# Editing a nanobody against a PhoU domain-containing protein

The binder covered a mostly helical surface of a PhoU domain-containing protein from Candidatus Cloacimonadota. Acidic and polar side chains were interspersed there with small hydrophobic patches, and a proline-containing loop bordered the helices.

Target sequence: MLKELIKLFKKSNLYKEAHQDACVMLNRANNMFDNASAKLRGRDIPHPDIDIFYEERKVDKTERAVRKKVLIHLSATGALDTPGAIILIGIVIDIERVGDYTTNILELARAAHKKLNAGILEHELTNIELEIEHLFDVVSKAFEEYDKDLAESVINKKLTGRCEILLHQLMTEDIGLSAQNAVVAALYIRYLKRIAAHLLNIATSLVQPFEKVRFMPESETVKYNQKKERE

Starting nanobody: QVQLVESGGGLVQAGGSLRLSCAASGFTSIVWRMEWYRQAPGKEREGVAGISRFGHGTRYADSVKGRFTISRDNAKNTVYLQMNSLKPEDTAVYYCNVHYLSDDGYFSQYWGQGTQVTVSA

Predicted structure:
């Protein structure tokens, strides 16, 4: 009797804590992205300089803490909350991948020596960046509140497709960039595409039944869309 | 038709506080991001603080962190800047800036006329 009541109380607290930890992780990843992209782009900003590698380490530690809390929760409750726990683990994996891509952006900024300007692609690239910032904000709110309607409002498959168009143009058209700048632009746009895909995965995890959530996180946008309907 | 109306500027002694407001109207979509910039005489305009629609993209310049707080009321499309522990170095014209996302996926920016903040020693 008392052991069973303690288990139920711990179950409620551990899941709530894991969800709160994941919300903090996503906010850290957002700050890491803002800082890393500003460094690469040389933007004048209200973006205070942060230690992105320290923040990435905090994200990794929090991911491990969430996994541990979920494991303890499932051990104490059996299979009662398995679908919710798997969804939360998937979201935390997506957040960790976003953090990894932000450190890749920082490393790119350090290697580039100059701020990145994408020439004739600059306008579209800037708008993609702003859409990713918007996506972070909406997905964070939707995840905090478990707001299915808000999450659905930003499931925008066009964003990763827009990244694909820019990458195709860099590979097939004379954009007028040096080889070095074209490589930096292509890598950056690929990292942006990956970040957008992971944020969209978080949003779809809030909207779709568990059996339709696609396997994370190695898929391109096309593969991502195609796999949603398996199972 | 699009309007940004700033208010709350003025003269204050060092250590004092002011609250700036910027009300945005005439937008057909929800304003995504609202920011405060400032420009002191003879200096370039610099970012002070920014806030996203839901607050997850909240940012501060290092020089104001811990002293200034940005907030917004989405129902009124209004952004606020609470400025505490003001220093003479905070003397500037403060500008409101608004970003909104059009249906075709492009951001547009709009600037207010500015409001003077003067911090006396």
């Amino acid at each position: 009797m008392l052991k069973e009541l303690i288990k139920l109380f711990k179950k409620s607290n551990l899941y709530k804590e894991a969800h709160q930890d994941a919300c903090v992780m996503l906010n850290r990843a957002n700050n890491m992205f803002d800082n890393a992209s500003a460094k690469l782009r040389g933007r004048d900003i209200p973006h205070p300089d942060i230690d992105i590698f320290y923040e990435e380490r905090k994200v990794d530690k929090t991911e491990r803490a969430v996994r541990k809390k979920v494991l303890i929760h499932l051990s104490a409750t059996g299979a009662l909350d398995t679908p919710g726990a798997i969804i939360l683990i998937g979201i935390v994996i997506d957040i960790e991948r976003v953090g990894d891509y932000t450190t890749n952006i920082l490393e790119l900024a350090r290697a580039a020596h100059k701020k990145l300007n994408a020439g004739i692609l600059e306008h579209e690239l800037t708008n993609i960046e702003l859409e990713i910032e918007h996506l972070f904000d909406v997905v964070s709110k939707a995840f905090e509140e478990y707001d299915k309607d808000l999450a659905e409002s930003v499931i925008n498959k066009k964003l990763t497709g827009r990244c694909e168009i820019l990458l195709h143009q860099l590979m097939t058209e004379d954009i007028g960039l040096s080889a070095q700048n074209a490589v930096v632009a292509a890598l950056y746009i690929r990292y942006l595409k990956r970040i957008a895909a992971h944020l969209l995965n978080i949003a779809t995890s809030l909207v779709q039944p568990f059996e339709k959530v696609r396997f994370m996180p190695e898929s391109e946008t096309v593969k991502y869309n195609q796999k949603k309907e398996r199972e | 038709q699009v309007q940004l109306v700033e208010s709350g500027g003025g003269l204050v002694q060092a250590g004092g506080s002011l609250r700036l407001s910027c009300a945005a109207s005439g937008f057909t979509s929800i304003v995504w991001r609202m920011e405060w910039y400032r420009q002191a005489p003879g200096k370039e305009r610099e970012g002070v603080a920014g806030i996203s629609r839901f607050g997850h993209g909240t940012r501060y310049a290092d020089s104001v962190k811990g002293r200034f707080t940005i907030s917004r009321d989405n129902a009124k499309n209004t952004v606020y800047l609470q400025m505490n522990s003001l220093k003479p170095e905070d003397t500037a014209v403060y500008y409101c800036n608004v970003h909104y996302l059009s249906d075709d996926g492009y951001f547009s920016q709009y600037w207010g006329q500015g409001t003077q903040v003067t911090v006396s020693a």

Residues are numbered sequentially along each chain, not by an antibody scheme. At the start, the binder's CDR2 loop gathered around target Asp137, CDR1 lay against target Glu133 and His134, and CDR3 followed the helix from target His123 to His134. All structures were computed rather than measured, and every effect came from comparing how predicted interfaces were rated.

## 1. Tyr106 to His

Changing Tyr106 to His in CDR3 had a strongly negative predicted effect. The tyrosine had rested against target His123 and Asn127 and hydrogen bonded to Glu124, whereas histidine kept no stable contact, probably for lack of reach. Binder Gly55 also lost its backbone hydrogen bond to target Asp137, and binder Asp62 left target Pro48. Tyr106 stayed.

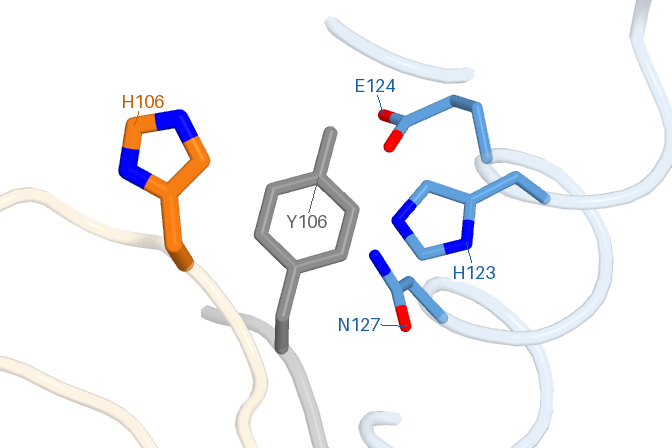
Tyr106 to His, with the old side chain gray, the new one orange, and target His123, Glu124 and Asn127 blue. Here and below, any dashes link polar atoms that lie close in one sampled model; some don't hold up in repeat predictions, and the text doesn't count them.

## 2. His99 to Tyr

For His99 to Tyr in CDR3, the predicted effect was positive. Histidine had made no lasting contact, but tyrosine reached target Leu130, plausibly covering exposed hydrophobic surface with its larger ring. Although binder Asp62 lost contact with target Pro48, this candidate became the best design so far.

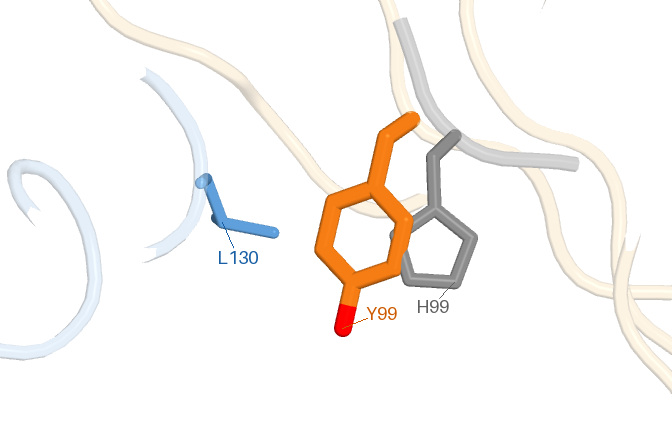
His99 to Tyr beside target Leu130.

## 3. Phe54 to Tyr

The predicted effect of Phe54 to Tyr in CDR2 was negative. Both rings lay against target Asp137, Val138, Lys141 and Leu150, with the same backbone hydrogen bond to Asp137. However, the binder's neighbouring Gly55 lost its own bond to that aspartate, suggesting that accommodating the hydroxyl shifted the loop. The candidate was dropped.

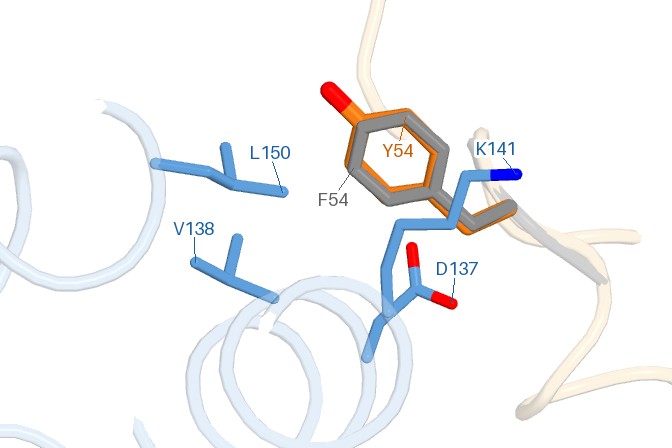
Phe54 to Tyr among target Asp137, Val138, Lys141 and Leu150.

## 4. Edits at 47, 52, 54 and 107

This candidate combined framework Gly47 to Met, CDR2 Ser52 to Asn and Phe54 to Tyr, and CDR3 Phe107 to Asn, with a strongly negative predicted effect. The binder could not be placed reliably, so its new contacts were unknown. Ser52 had hydrogen bonded to target Asp137, and Phe107 had covered target Leu130, Glu131 and His134. A small polar asparagine would probably replace that ring poorly, but no single edit could be blamed. None was kept.

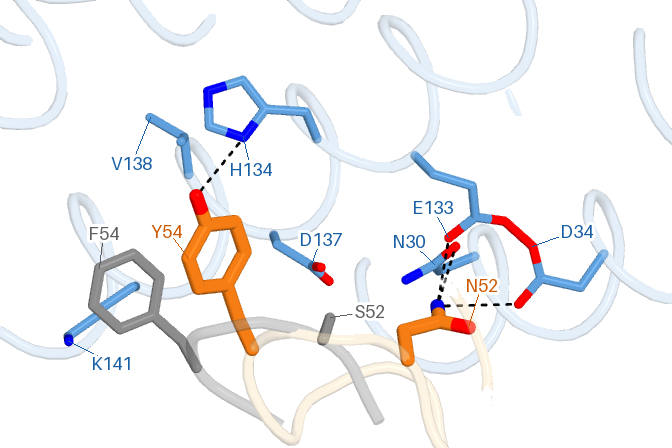
Phe54 to Tyr and Ser52 to Asn, with target residues including Asp137, Val138 and Lys141.

## 5. Arg53 to Asn

Arg53 to Asn in CDR2 gave a negative predicted effect. The backbone hydrogen bond to target Asp137 survived, while binder His56 stopped resting against target Glu144. Removing a positive charge near an acidic helix may have mattered, though the position's own contacts did not explain the result. Arg53 remained.

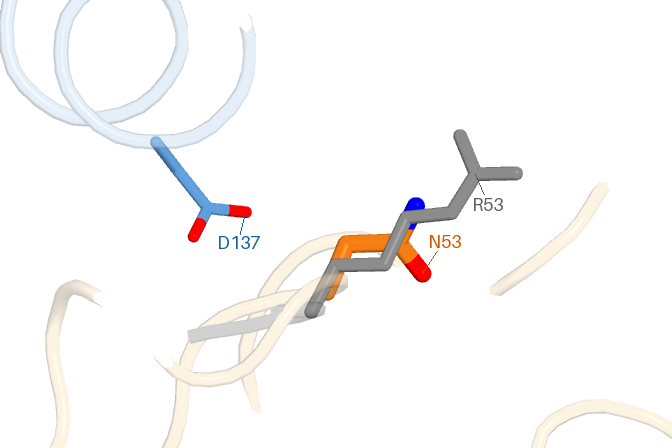
Arg53 to Asn next to target Asp137.

## 6. Edits at 30 and 101

Together, Ile30 to Glu in CDR1 and Leu101 to Tyr in CDR3 had a positive predicted effect. Neither hydrophobic residue had engaged the target consistently. Glu30 now hydrogen bonded to target His134, while Tyr101 lay against target Glu131 and hydrogen bonded to it and to Lys157. Polar tips apparently suited these polar neighbours, although the contributions could not be separated. Both edits were carried forward.

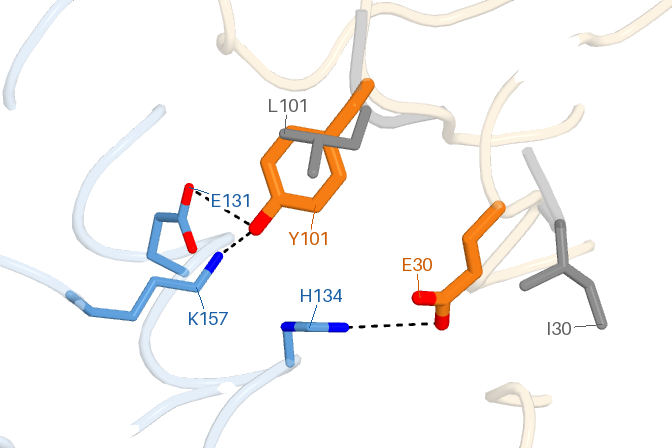
Leu101 to Tyr and Ile30 to Glu with target Glu131, His134 and Lys157.

## 7. Gly50 to Ala

Gly50 to Ala in CDR2 was about neutral in its predicted effect. Glycine had made no regular contact, and the added methyl only grazed target Ile45, presumably burying too little surface to matter. The best design so far was unchanged.

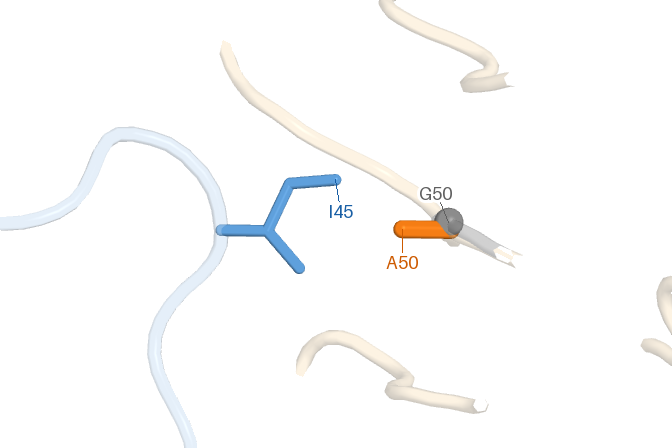
Gly50 to Ala near target Ile45.

## 8. Edits at 47, 54, 101 and 107

With Gly47 to Tyr, Phe54 to Val, Tyr101 to His and Phe107 to Ile, the predicted effect was severely negative, and no dependable binding arrangement emerged. The edits put bulk where framework Gly47 had skimmed target Asp44 and Pro46, and shrank the aromatic residues facing target Leu130, Glu131 and Val138. Crowding or lost coverage could each have contributed. The candidate was discarded.

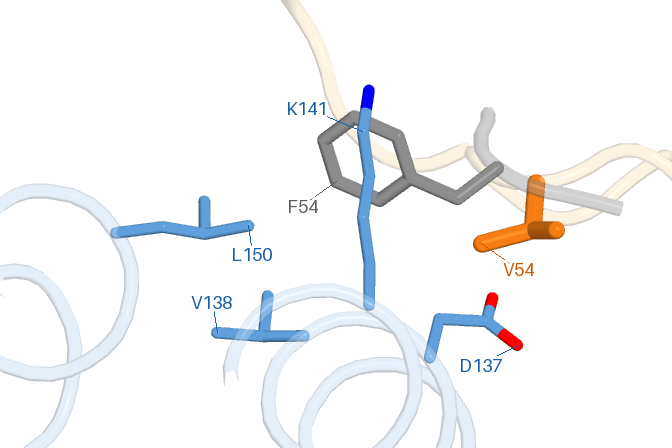
Phe54 to Val with target Asp137, Val138, Lys141 and Leu150.

## 9. Edits at 52 and 54

Pairing Ser52 to Thr with Phe54 to Tyr produced a roughly neutral predicted effect. Threonine, which retains a hydroxyl, still hydrogen bonded to target Asp137, and tyrosine kept the phenylalanine's contacts. Binder His56 lost a hydrogen bond to target Asp137, and binder Tyr106 moved off target His123. Unlike in candidate 3, binder Gly55 held its bond, so Thr52 or the edits adopted since may have helped accommodate tyrosine. The pair was not adopted.

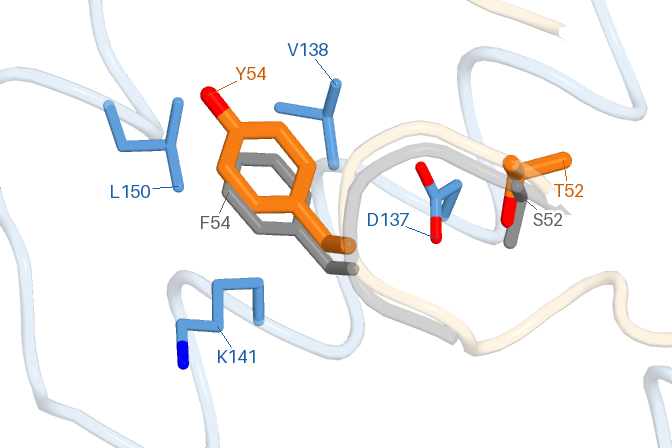
Phe54 to Tyr and Ser52 to Thr beside target Asp137, Val138, Lys141 and Leu150.

## 10. Edits at 48, 50, 52 and 54

When framework Val48 to Lys joined Gly50 to Ala, Ser52 to Thr and Phe54 to Tyr, the predicted effect was positive. Lys48 brushed target Pro46, where valine had made no stable contact. Ala50 had no consistent partner, and positions 52 and 54 kept theirs.

The larger shifts were elsewhere. Binder Trp32 gained a hydrogen bond to target Asp137, and binder His56 gained one to target Asn27. Binder Arg53 and His56 each gave up a bond to that aspartate, and His56 no longer lay against target Glu144. Lys48 was the only edit absent from neutral candidates 7 and 9, but it was never tried alone, so the gain belonged to the combination. This became the best design so far.

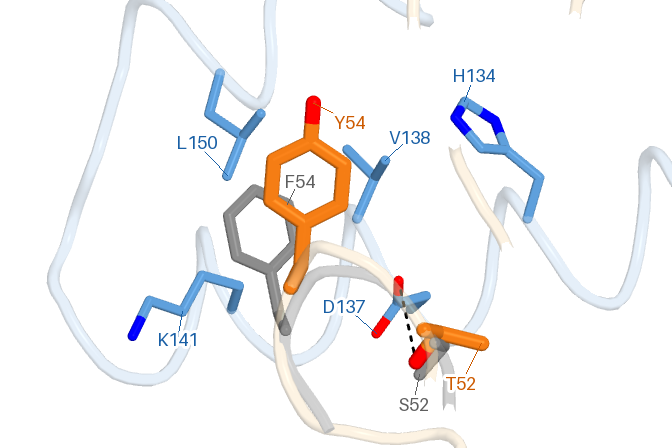
Phe54 to Tyr and Ser52 to Thr with target His134, Asp137, Val138, Lys141 and Leu150.

## 11. Edits at 54 and 99

Tyr54 to Met with Tyr99 to Asn had a large negative predicted effect. Methionine kept the ring's partners, but the shorter Asn99 hardly reached target Leu130. Hydrogen bonds from binder Glu30 to target His134 and from binder His56 to target Asn27 disappeared. Poorer hydrophobic coverage was a plausible cause, and both tyrosines stayed.

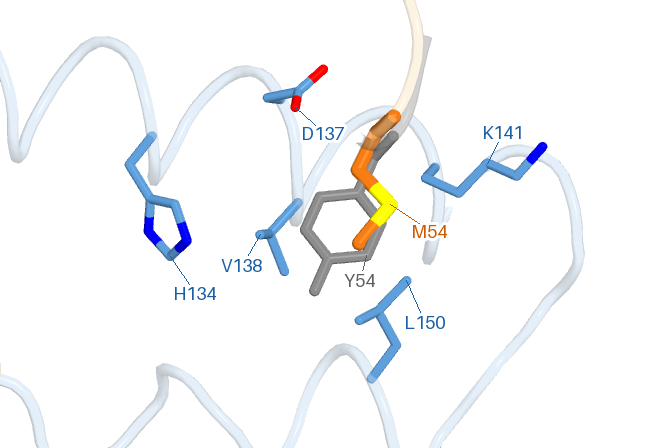
Tyr54 to Met among target His134, Asp137, Val138, Lys141 and Leu150.

## 12. Edits at 30, 53, 106 and 107

The predicted effect of Glu30 to Asp, Arg53 to Phe, Tyr106 to Asp and Phe107 to Trp was negative. The shorter Asp30 lost the bond to target His134. Asp106 hydrogen bonded to target His123 but lost contact with Arg162 and placed a negative charge near Glu124, a likely repulsion. Phe53, like arginine, only skimmed target Asp137, while Trp107 kept most contacts and hydrogen bonded to target Glu131. Binder Trp32, His56 and Tyr101 also lost hydrogen bonds. The set was dropped.

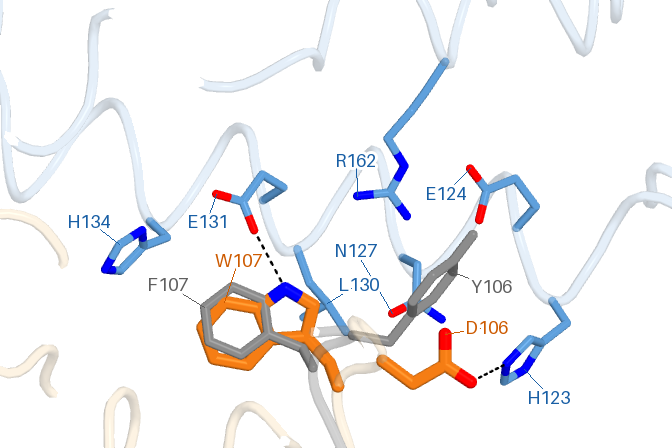
Phe107 to Trp and Tyr106 to Asp, with target residues including His123, Glu124, Leu130 and Glu131.

## 13. Edits at 54 and 101

Combining Tyr54 to Ile and Tyr101 to Arg gave a strongly negative predicted effect. Isoleucine lost contact with target Leu150 and the backbone bond to Asp137. Arg101 formed a salt bridge with target Glu131, but gave up the bond to Lys157 and approached the like-charged Arg162. Binder Glu30 and Trp32 lost hydrogen bonds as contacts shifted along the helix. Shorter reach and charge repulsion may both have hurt, and neither edit was kept.

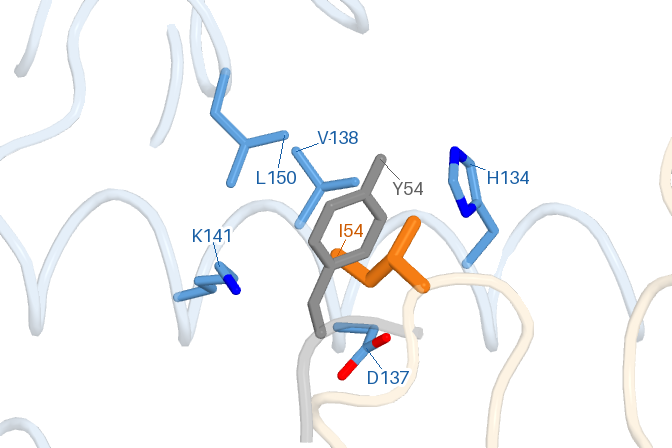
Tyr54 to Ile with target His134, Asp137, Val138, Lys141 and Leu150.

## 14. Edits at 47, 48, 54 and 107

For Gly47 to Ser, Lys48 to Ser, Tyr54 to Arg and Phe107 to Tyr, the predicted effect was sharply negative. The modelled complex was too uncertain for its contacts to be read. The framework positions had touched the target loop only lightly, whereas Tyr54 had covered target Val138 and Leu150 beside Lys141. That setting would probably suit arginine poorly, though the cause was not isolated. The candidate was set aside.

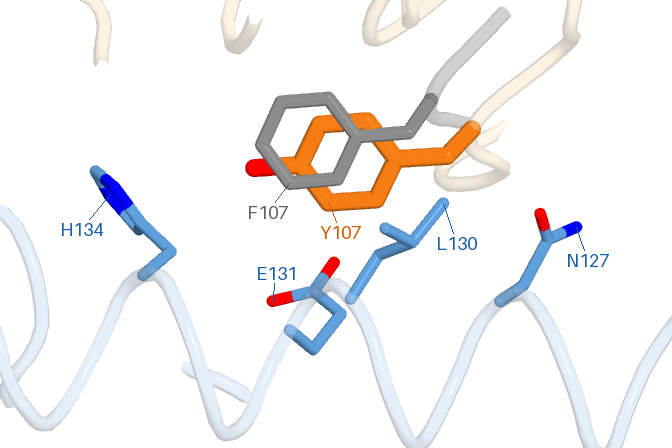
Phe107 to Tyr with target Asn127, Leu130, Glu131 and His134.

## 15. Edits at 106 and 107

Tyr106 to Met and Phe107 to Leu together had a negative predicted effect. Methionine kept none of the tyrosine's contacts with target Glu124, Asn127 and Arg162. Leucine retained target Leu130 but lost Glu131, His134 and the backbone bond to Asn127. Among other shifts, binder Arg33 lost its salt bridge to target Glu133. The rings probably spanned this helix better than aliphatic chains, and both stayed.

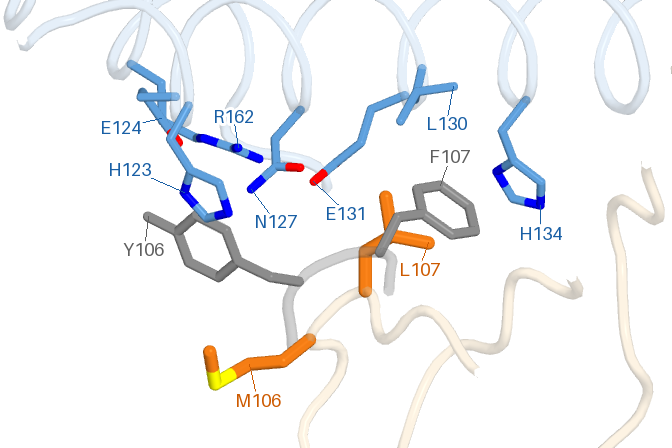
Phe107 to Leu and Tyr106 to Met, with target residues including Glu124, Asn127, Leu130 and His134.

## What the predictions favored

Candidate 10 was the best overall, with a confidently modelled interface and a strongly positive predicted effect relative to the start. It carried Ile30 to Glu, Val48 to Lys, Gly50 to Ala, Ser52 to Thr, Phe54 to Tyr, His99 to Tyr and Leu101 to Tyr.

Final nanobody: QVQLVESGGGLVQAGGSLRLSCAASGFTSEVWRMEWYRQAPGKEREGKAAITRYGHGTRYADSVKGRFTISRDNAKNTVYLQMNSLKPEDTAVYYCNVYYYSDDGYFSQYWGQGTQVTVSA

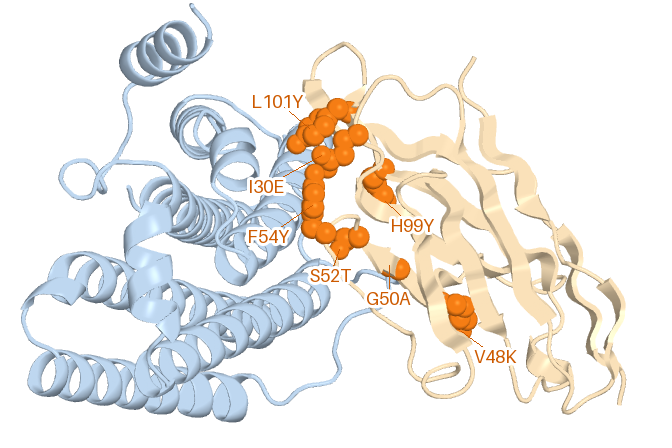
The final complex, with the target pale blue, the binder pale orange and side chains differing from the start as orange spheres.

The predictions favored a CDR2 loop anchored on target Asp137 through a small hydroxyl side chain at binder position 52 and the backbone of positions 54 to 56. Position 54 did best with an aromatic ring over target Val138 and Leu150, although tyrosine was accepted only alongside other edits. Binder Trp32 lay on the same helix, and binder Arg33 and Arg59 paired with target Glu133 and Asp34, respectively, though these positions were never varied.

In CDR3, the predictions favored aromatic residues: Tyr99 and Phe107 over target Leu130, and Tyr101 and Tyr106 hydrogen bonding to target Glu131 and Glu124. In CDR1, glutamate at position 30 reached target His134 where aspartate did not. They disfavored histidine at 106 and asparagine at 53 and, on the less direct evidence of combined edits, shrinking the other interface rings or placing like charges beside target Glu124 and Arg162.